The target is an RNA polymerase sigma-70 factor from Lewinellaceae, or possibly one domain of it. The binding site is a largely helical surface near its N-terminus, and the binder is a nanobody.

Target sequence: MDLKEQFHLQQFAKGDKKSFVYLHERYQSKVYYYCLKFVGNREVAEEITSDVFVKLWQKREELRDDITVSGLLFKITRDYALSYLRQVARNADLKKAFIESYFNALNNPVEEQIYLKEGMAIAKRAIDTLPPKCRQVFRLRYLDGLSLSQIAEELHISTNTVQNHLQKGTRIVRGYLQEHSDLVFSILLIQMW

Starting nanobody: QVKLEESGGGLVQAGGSLRLSCAASGSTSGIRYTGWFRQAPGKEREFVADINLRGDITYYADSVKGRFTIYRDNYKNTVYLQMNSLKPEDTAVYYCNAEILPQAIDYWGQGTQVTVSS

Numbering is sequential along each chain, with no antibody scheme applied. Every structure and outcome here is computed, and none comes from an assay.

The site mixes nonpolar and aromatic side chains (Leu3, Phe7, Tyr22) with charged ones (Lys4, Lys18, Glu25, Arg26). The nanobody covers it with all three CDR loops and part of its framework. The starting design is the first running best.

## Trial 1: I57Q+E99M

Where I57Q+E99M is made, this binder's predicted affinity slips. Before the edits, Ile57 in CDR2 rests against target Lys18, while Glu99 in CDR3 forms salt bridges with target Lys4 and Arg26 and hydrogen-bonds to Tyr22. Neutral methionine cannot pair with those charges, a plausible cost. The variant has no reliable pose, however, and either edit could be responsible.

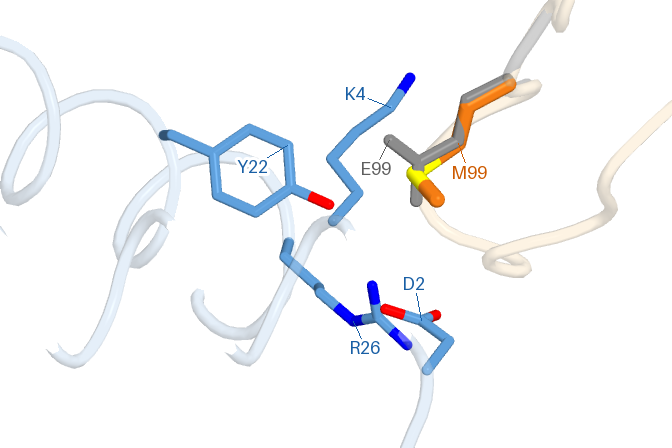
E99M overlaid on the earlier pose, with the old side chain gray, the new one orange, and target Asp2, Lys4, Tyr22 and Arg26 blue. The close-ups each come from a single predicted structure, whose polar contacts are dashed; the text goes by what most predictions agree on, which may be fewer bonds.

## Trial 2: E99N+D106S

With E99N+D106S, the modelled association seems to deteriorate. Both CDR3 acids sit near target Asp2, so neutralizing them should ease repulsion, but it also forfeits Glu99's salt bridges. Those may matter more, though no dependable pose confirms it.

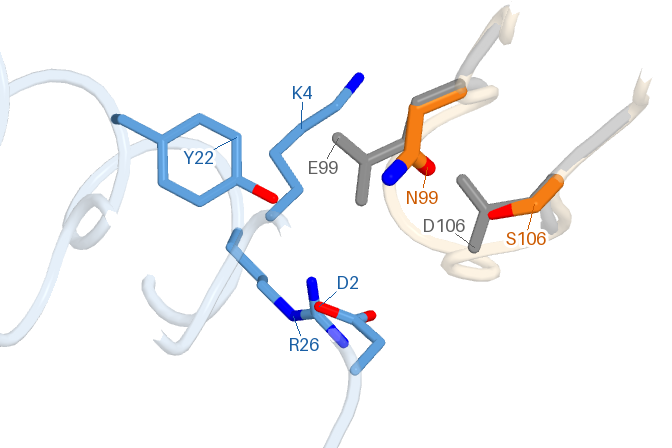
E99N+D106S overlaid on the earlier pose, near target Asp2, Lys4, Tyr22 and Arg26.

## Trial 3: D50S+I57Y

Predicted binding after D50S+I57Y is better than that of the running best. In CDR2, Ser50 gives up the aspartate's salt bridge to target Lys4 and makes no lasting contact. Tyr57 keeps the packing against target Lys18 and also reaches Val21. The broader ring may explain the gain, although neither edit is tested alone. Both carry forward.

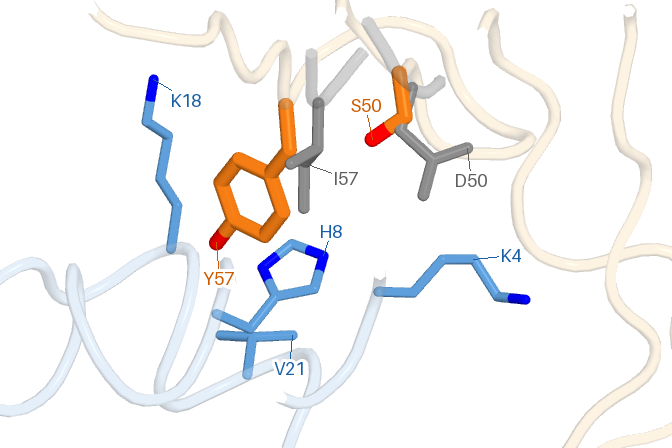
D50S+I57Y with target Lys4, His8, Lys18 and Val21.

## Trial 4: Y33L

The Y33L variant's computed binding falls far short of the running best. Tyr33 in CDR1 lies against target Tyr22 and Glu25 and hydrogen-bonds to the latter. Leucine has neither ring nor hydroxyl, and no convincing pose remains. This single edit suggests that hydrophobicity alone is insufficient here.

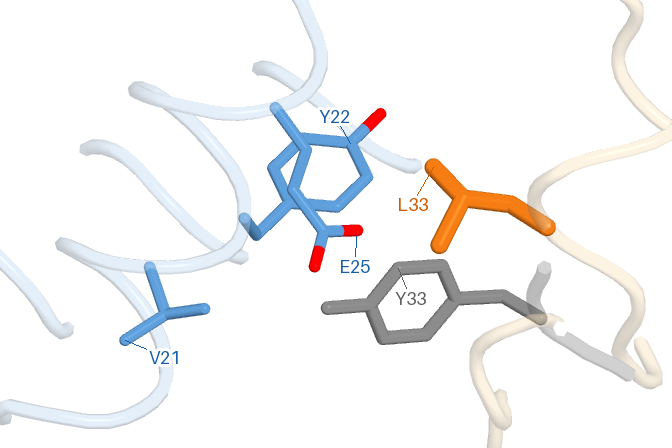
Y33L with target Val21, Tyr22 and Glu25.

## Trial 5: Y59W

Predicted affinity improves after Y59W. Tyr59 in CDR2 packs against target Phe7, His8 and Lys18 and hydrogen-bonds to the Lys18 backbone. Tryptophan keeps the packing and trades that bond for bonds to target Asp16 and Ser19, while binder Leu101 loses touch with target Tyr22. A larger ring that can still donate a hydrogen bond appears to suit this partly polar patch. Trp59 joins the running best.

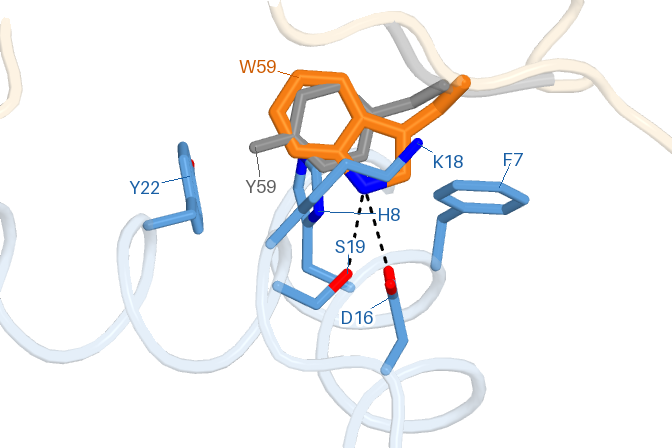
Y59W with target Phe7, His8, Asp16, Lys18, Ser19 and Tyr22.

## Trial 6: W59N

W59N is a large loss for predicted binding. Asparagine can form hydrogen bonds but is probably too small to span target Phe7, His8 and Lys18 as both aromatic residues do. The variant finds no trustworthy pose.

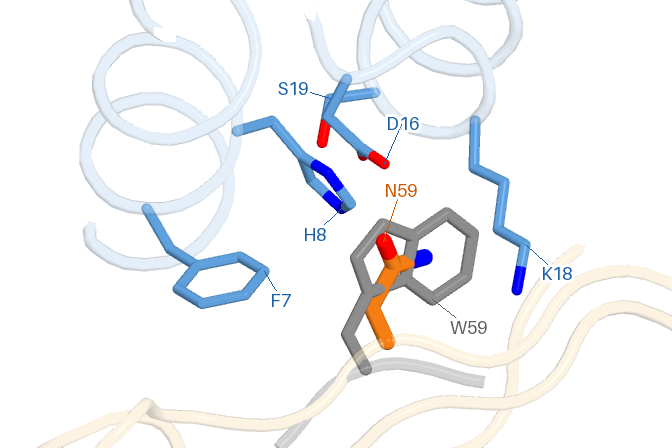
W59N with target Phe7, His8, Asp16, Lys18 and Ser19.

## Trial 7: Y33S+L101I

Where Y33S+L101I is made, modelled affinity drops sharply. Serine keeps a hydroxyl at position 33 but lacks the ring's reach. In CDR3, isoleucine shifts the branching of a side chain that lies against target Glu25 and Arg26. Placement becomes uncertain, and given trial 4, losing Tyr33 could be explanation enough.

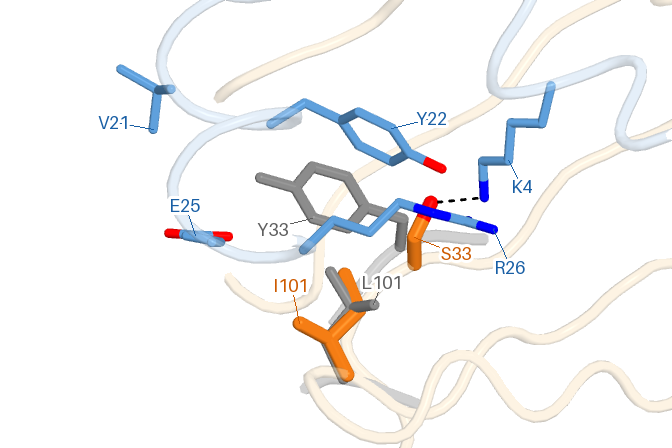
Y33S+L101I with target Lys4, Val21, Tyr22, Glu25 and Arg26.

## Trial 8: R32H+Y33K

With R32H+Y33K, the predicted association deteriorates greatly. Arg32 in CDR1 forms a salt bridge with target Glu25, which the shorter, mostly neutral histidine is unlikely to keep. Lys33 could in principle take over that pairing, but no credible pose emerges.

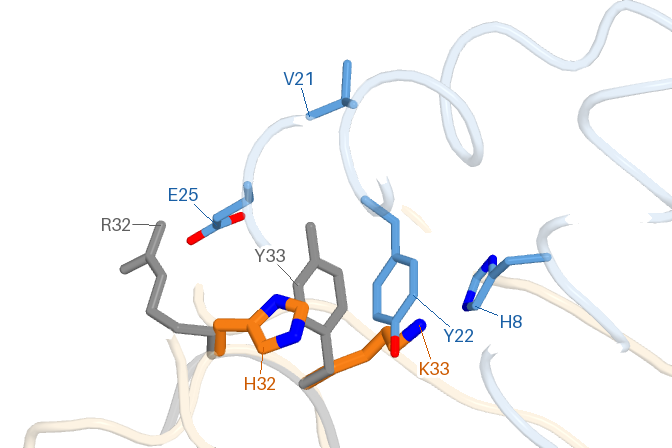
R32H+Y33K overlaid on the earlier pose, near target Tyr22 and Glu25.

## Trial 9: R32H+Y33I

Computed binding after R32H+Y33I is far worse than that of the running best. Isoleucine cannot hydrogen-bond to target Glu25, so both CDR1 links to that acid are probably gone. The pose is again unresolved, and His32's own effect remains unknown.

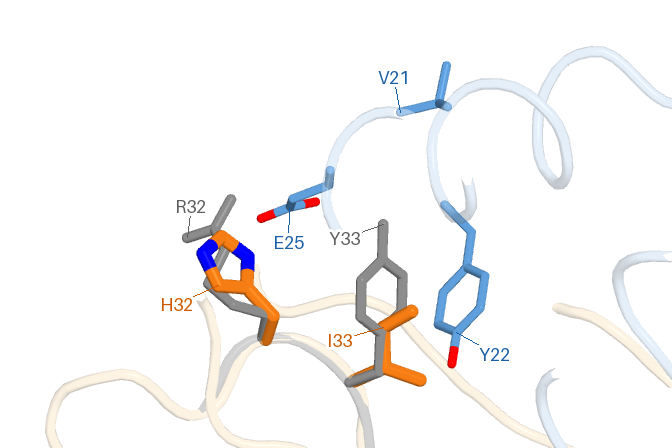
R32H+Y33I overlaid on the earlier pose, near target Val21, Tyr22 and Glu25.

## Trial 10: Y57A+E99L

The Y57A+E99L variant's predicted binding badly underperforms the running best. Alanine removes the ring that covers target Lys18 and Val21, and leucine puts a hydrocarbon where Glu99 pairs with target Lys4 and Arg26. With no firm pose, either loss could account for the result.

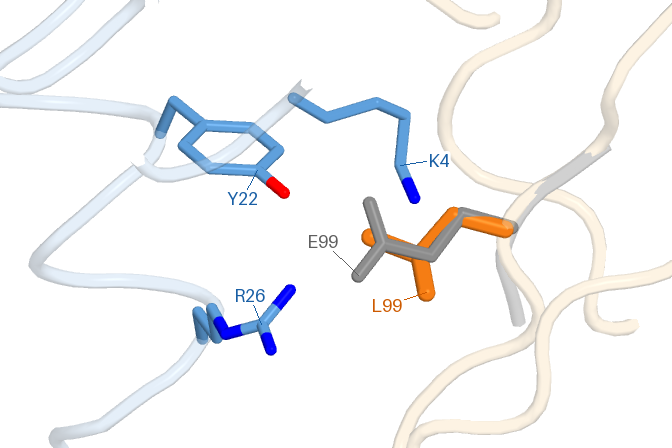
E99L overlaid on the earlier pose, near target Lys4, Tyr22 and Arg26.

## Trial 11: Y33S+E99L

Modelled affinity is much reduced after Y33S+E99L. Binder Tyr33 and Glu99 both lean on target Tyr22, so replacing them together probably strips that ring of its packing partners. The variant cannot be placed with confidence.

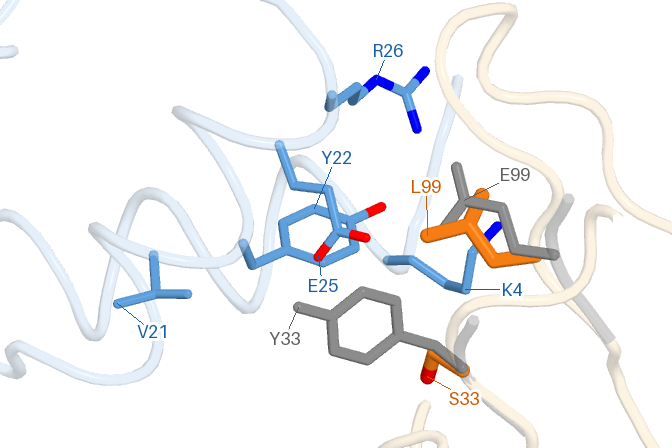
Y33S+E99L overlaid on the earlier pose, near target Lys4, Tyr22, Glu25 and Arg26.

## Trial 12: Q103W+D106Y

Q103W+D106Y is a major loss for computed binding. In CDR3, Gln103 only grazes target Lys30, whereas Asp106 in the current running best forms a salt bridge with target Lys4. The two aromatics remove that charge and may crowd the loop, but no reliable pose shows how.

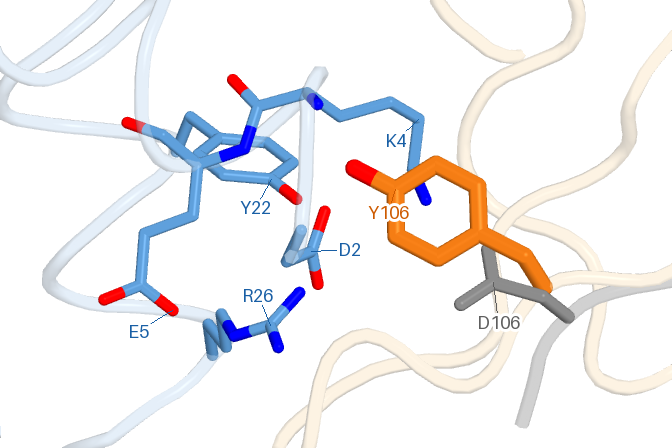
D106Y overlaid on the earlier pose, near target Asp2 and Lys4.

## Trial 13: Y33R+W59L

Where Y33R+W59L is made, predicted affinity falls steeply. Arginine might complement target Glu25, but the variant loses two aromatic rings, and leucine cannot supply Trp59's hydrogen bonds to target Asp16 and Ser19. No clear binding mode survives.

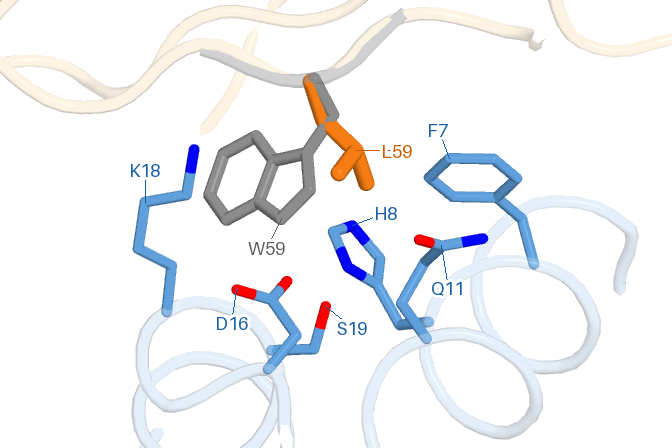
W59L overlaid on the earlier pose, near target Phe7, His8, Asp16, Lys18 and Ser19.

## Trial 14: Y33N+D106H

With Y33N+D106H, the modelled association weakens greatly. The nanobody adopts a different pose. Asn33 leaves target Tyr22 and Glu25 and hydrogen-bonds to the backbone of target Gly145, while His106 loses the Lys4 salt bridge and finds no stable partner. The new bond more likely reflects displacement than a useful anchor.

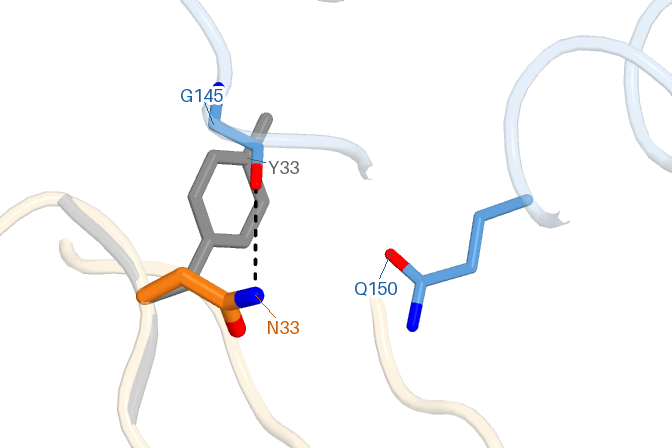
Y33N with the old binder laid onto the new pose, near target Gly145 and Gln150.

## Trial 15: Y57N+D106T

Predicted binding after Y57N+D106T is far below that of the running best. Asparagine offers little surface for target Lys18 and Val21, and threonine cannot form a salt bridge with target Lys4. The pose is uncertain, and the two effects cannot be separated.

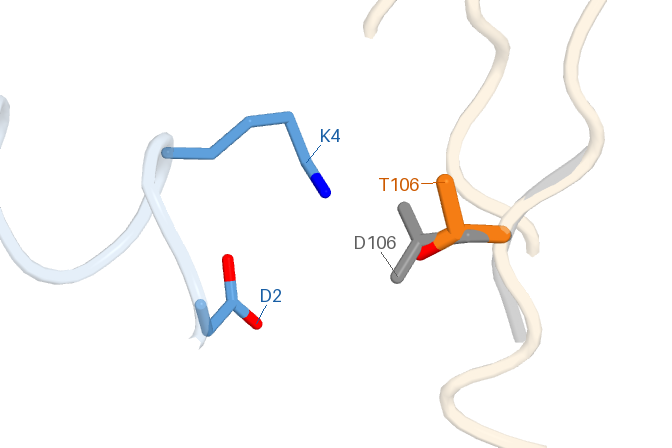
D106T overlaid on the earlier pose, near target Asp2 and Lys4.

## Trial 16: S50D+T58Y

The S50D+T58Y variant's predicted binding outperforms the running best. Where Ser50 has no regular partner, the restored Asp50 packs and forms a salt bridge with target Lys4, and hydrogen-bonds to His8. Tyr58 in CDR2 keeps threonine's backbone hydrogen bond to target Lys18, so the contacts reveal no role for its ring.

Elsewhere, binder Tyr33 gains a backbone hydrogen bond with target Lys4, and Leu101 regains target Tyr22. Binder Glu99 and Asp106 lose their salt bridges to that lysine, which apparently switches to Asp50. Neither edit is isolated, and both are kept.

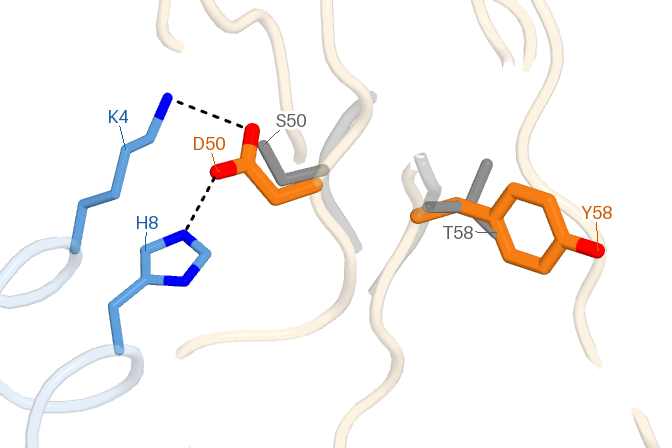
S50D+T58Y with target Lys4 and His8.

## What this target wants

The overall best design comes from trial 16 and differs from the start by I57Y+T58Y+Y59W. It is predicted to bind far better than the start, with moderate confidence in the modelled interface.

Final nanobody: QVKLEESGGGLVQAGGSLRLSCAASGSTSGIRYTGWFRQAPGKEREFVADINLRGDYYWYADSVKGRFTIYRDNYKNTVYLQMNSLKPEDTAVYYCNAEILPQAIDYWGQGTQVTVSS

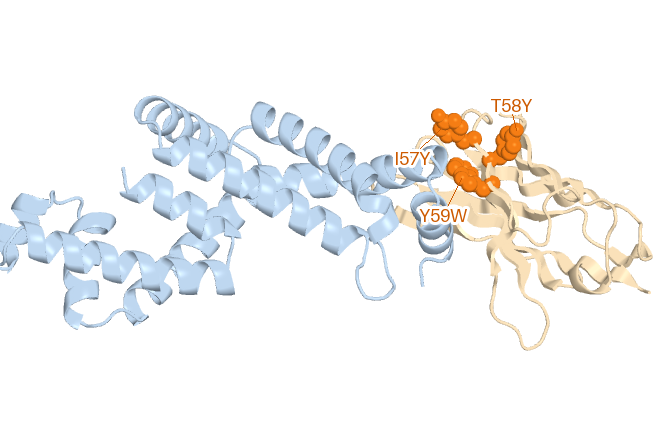
The final complex, with the target pale blue, the binder pale orange and side chains that differ from the start as orange spheres.

The predictions favor aromatic side chains with polar groups. The clearest cases are binder Tyr33, against target Tyr22 and Glu25, and Trp59, which covers target Phe7, His8 and Lys18 while bonding to Asp16 and Ser19. Tyr57 over target Lys18 and Val21 fits the pattern, though its evidence comes from paired edits.

They also favor complementary charges: binder Arg32 for target Glu25, Glu99 for Arg26, and an acid near Lys4, finally supplied by Asp50. Binder Leu101 packs against the target's Tyr22–Arg26 stretch. Framework Phe37, Arg45 and Phe47 cover target Leu3, Lys4 and Phe7 but are never varied.

Avoid non-aromatic residues at binder positions 33 and 59, and small ones at 57. Be wary of neutralizing Glu99 or Asp106 merely because target Asp2 is close: every such variant is predicted to bind worse, although each carries a second edit.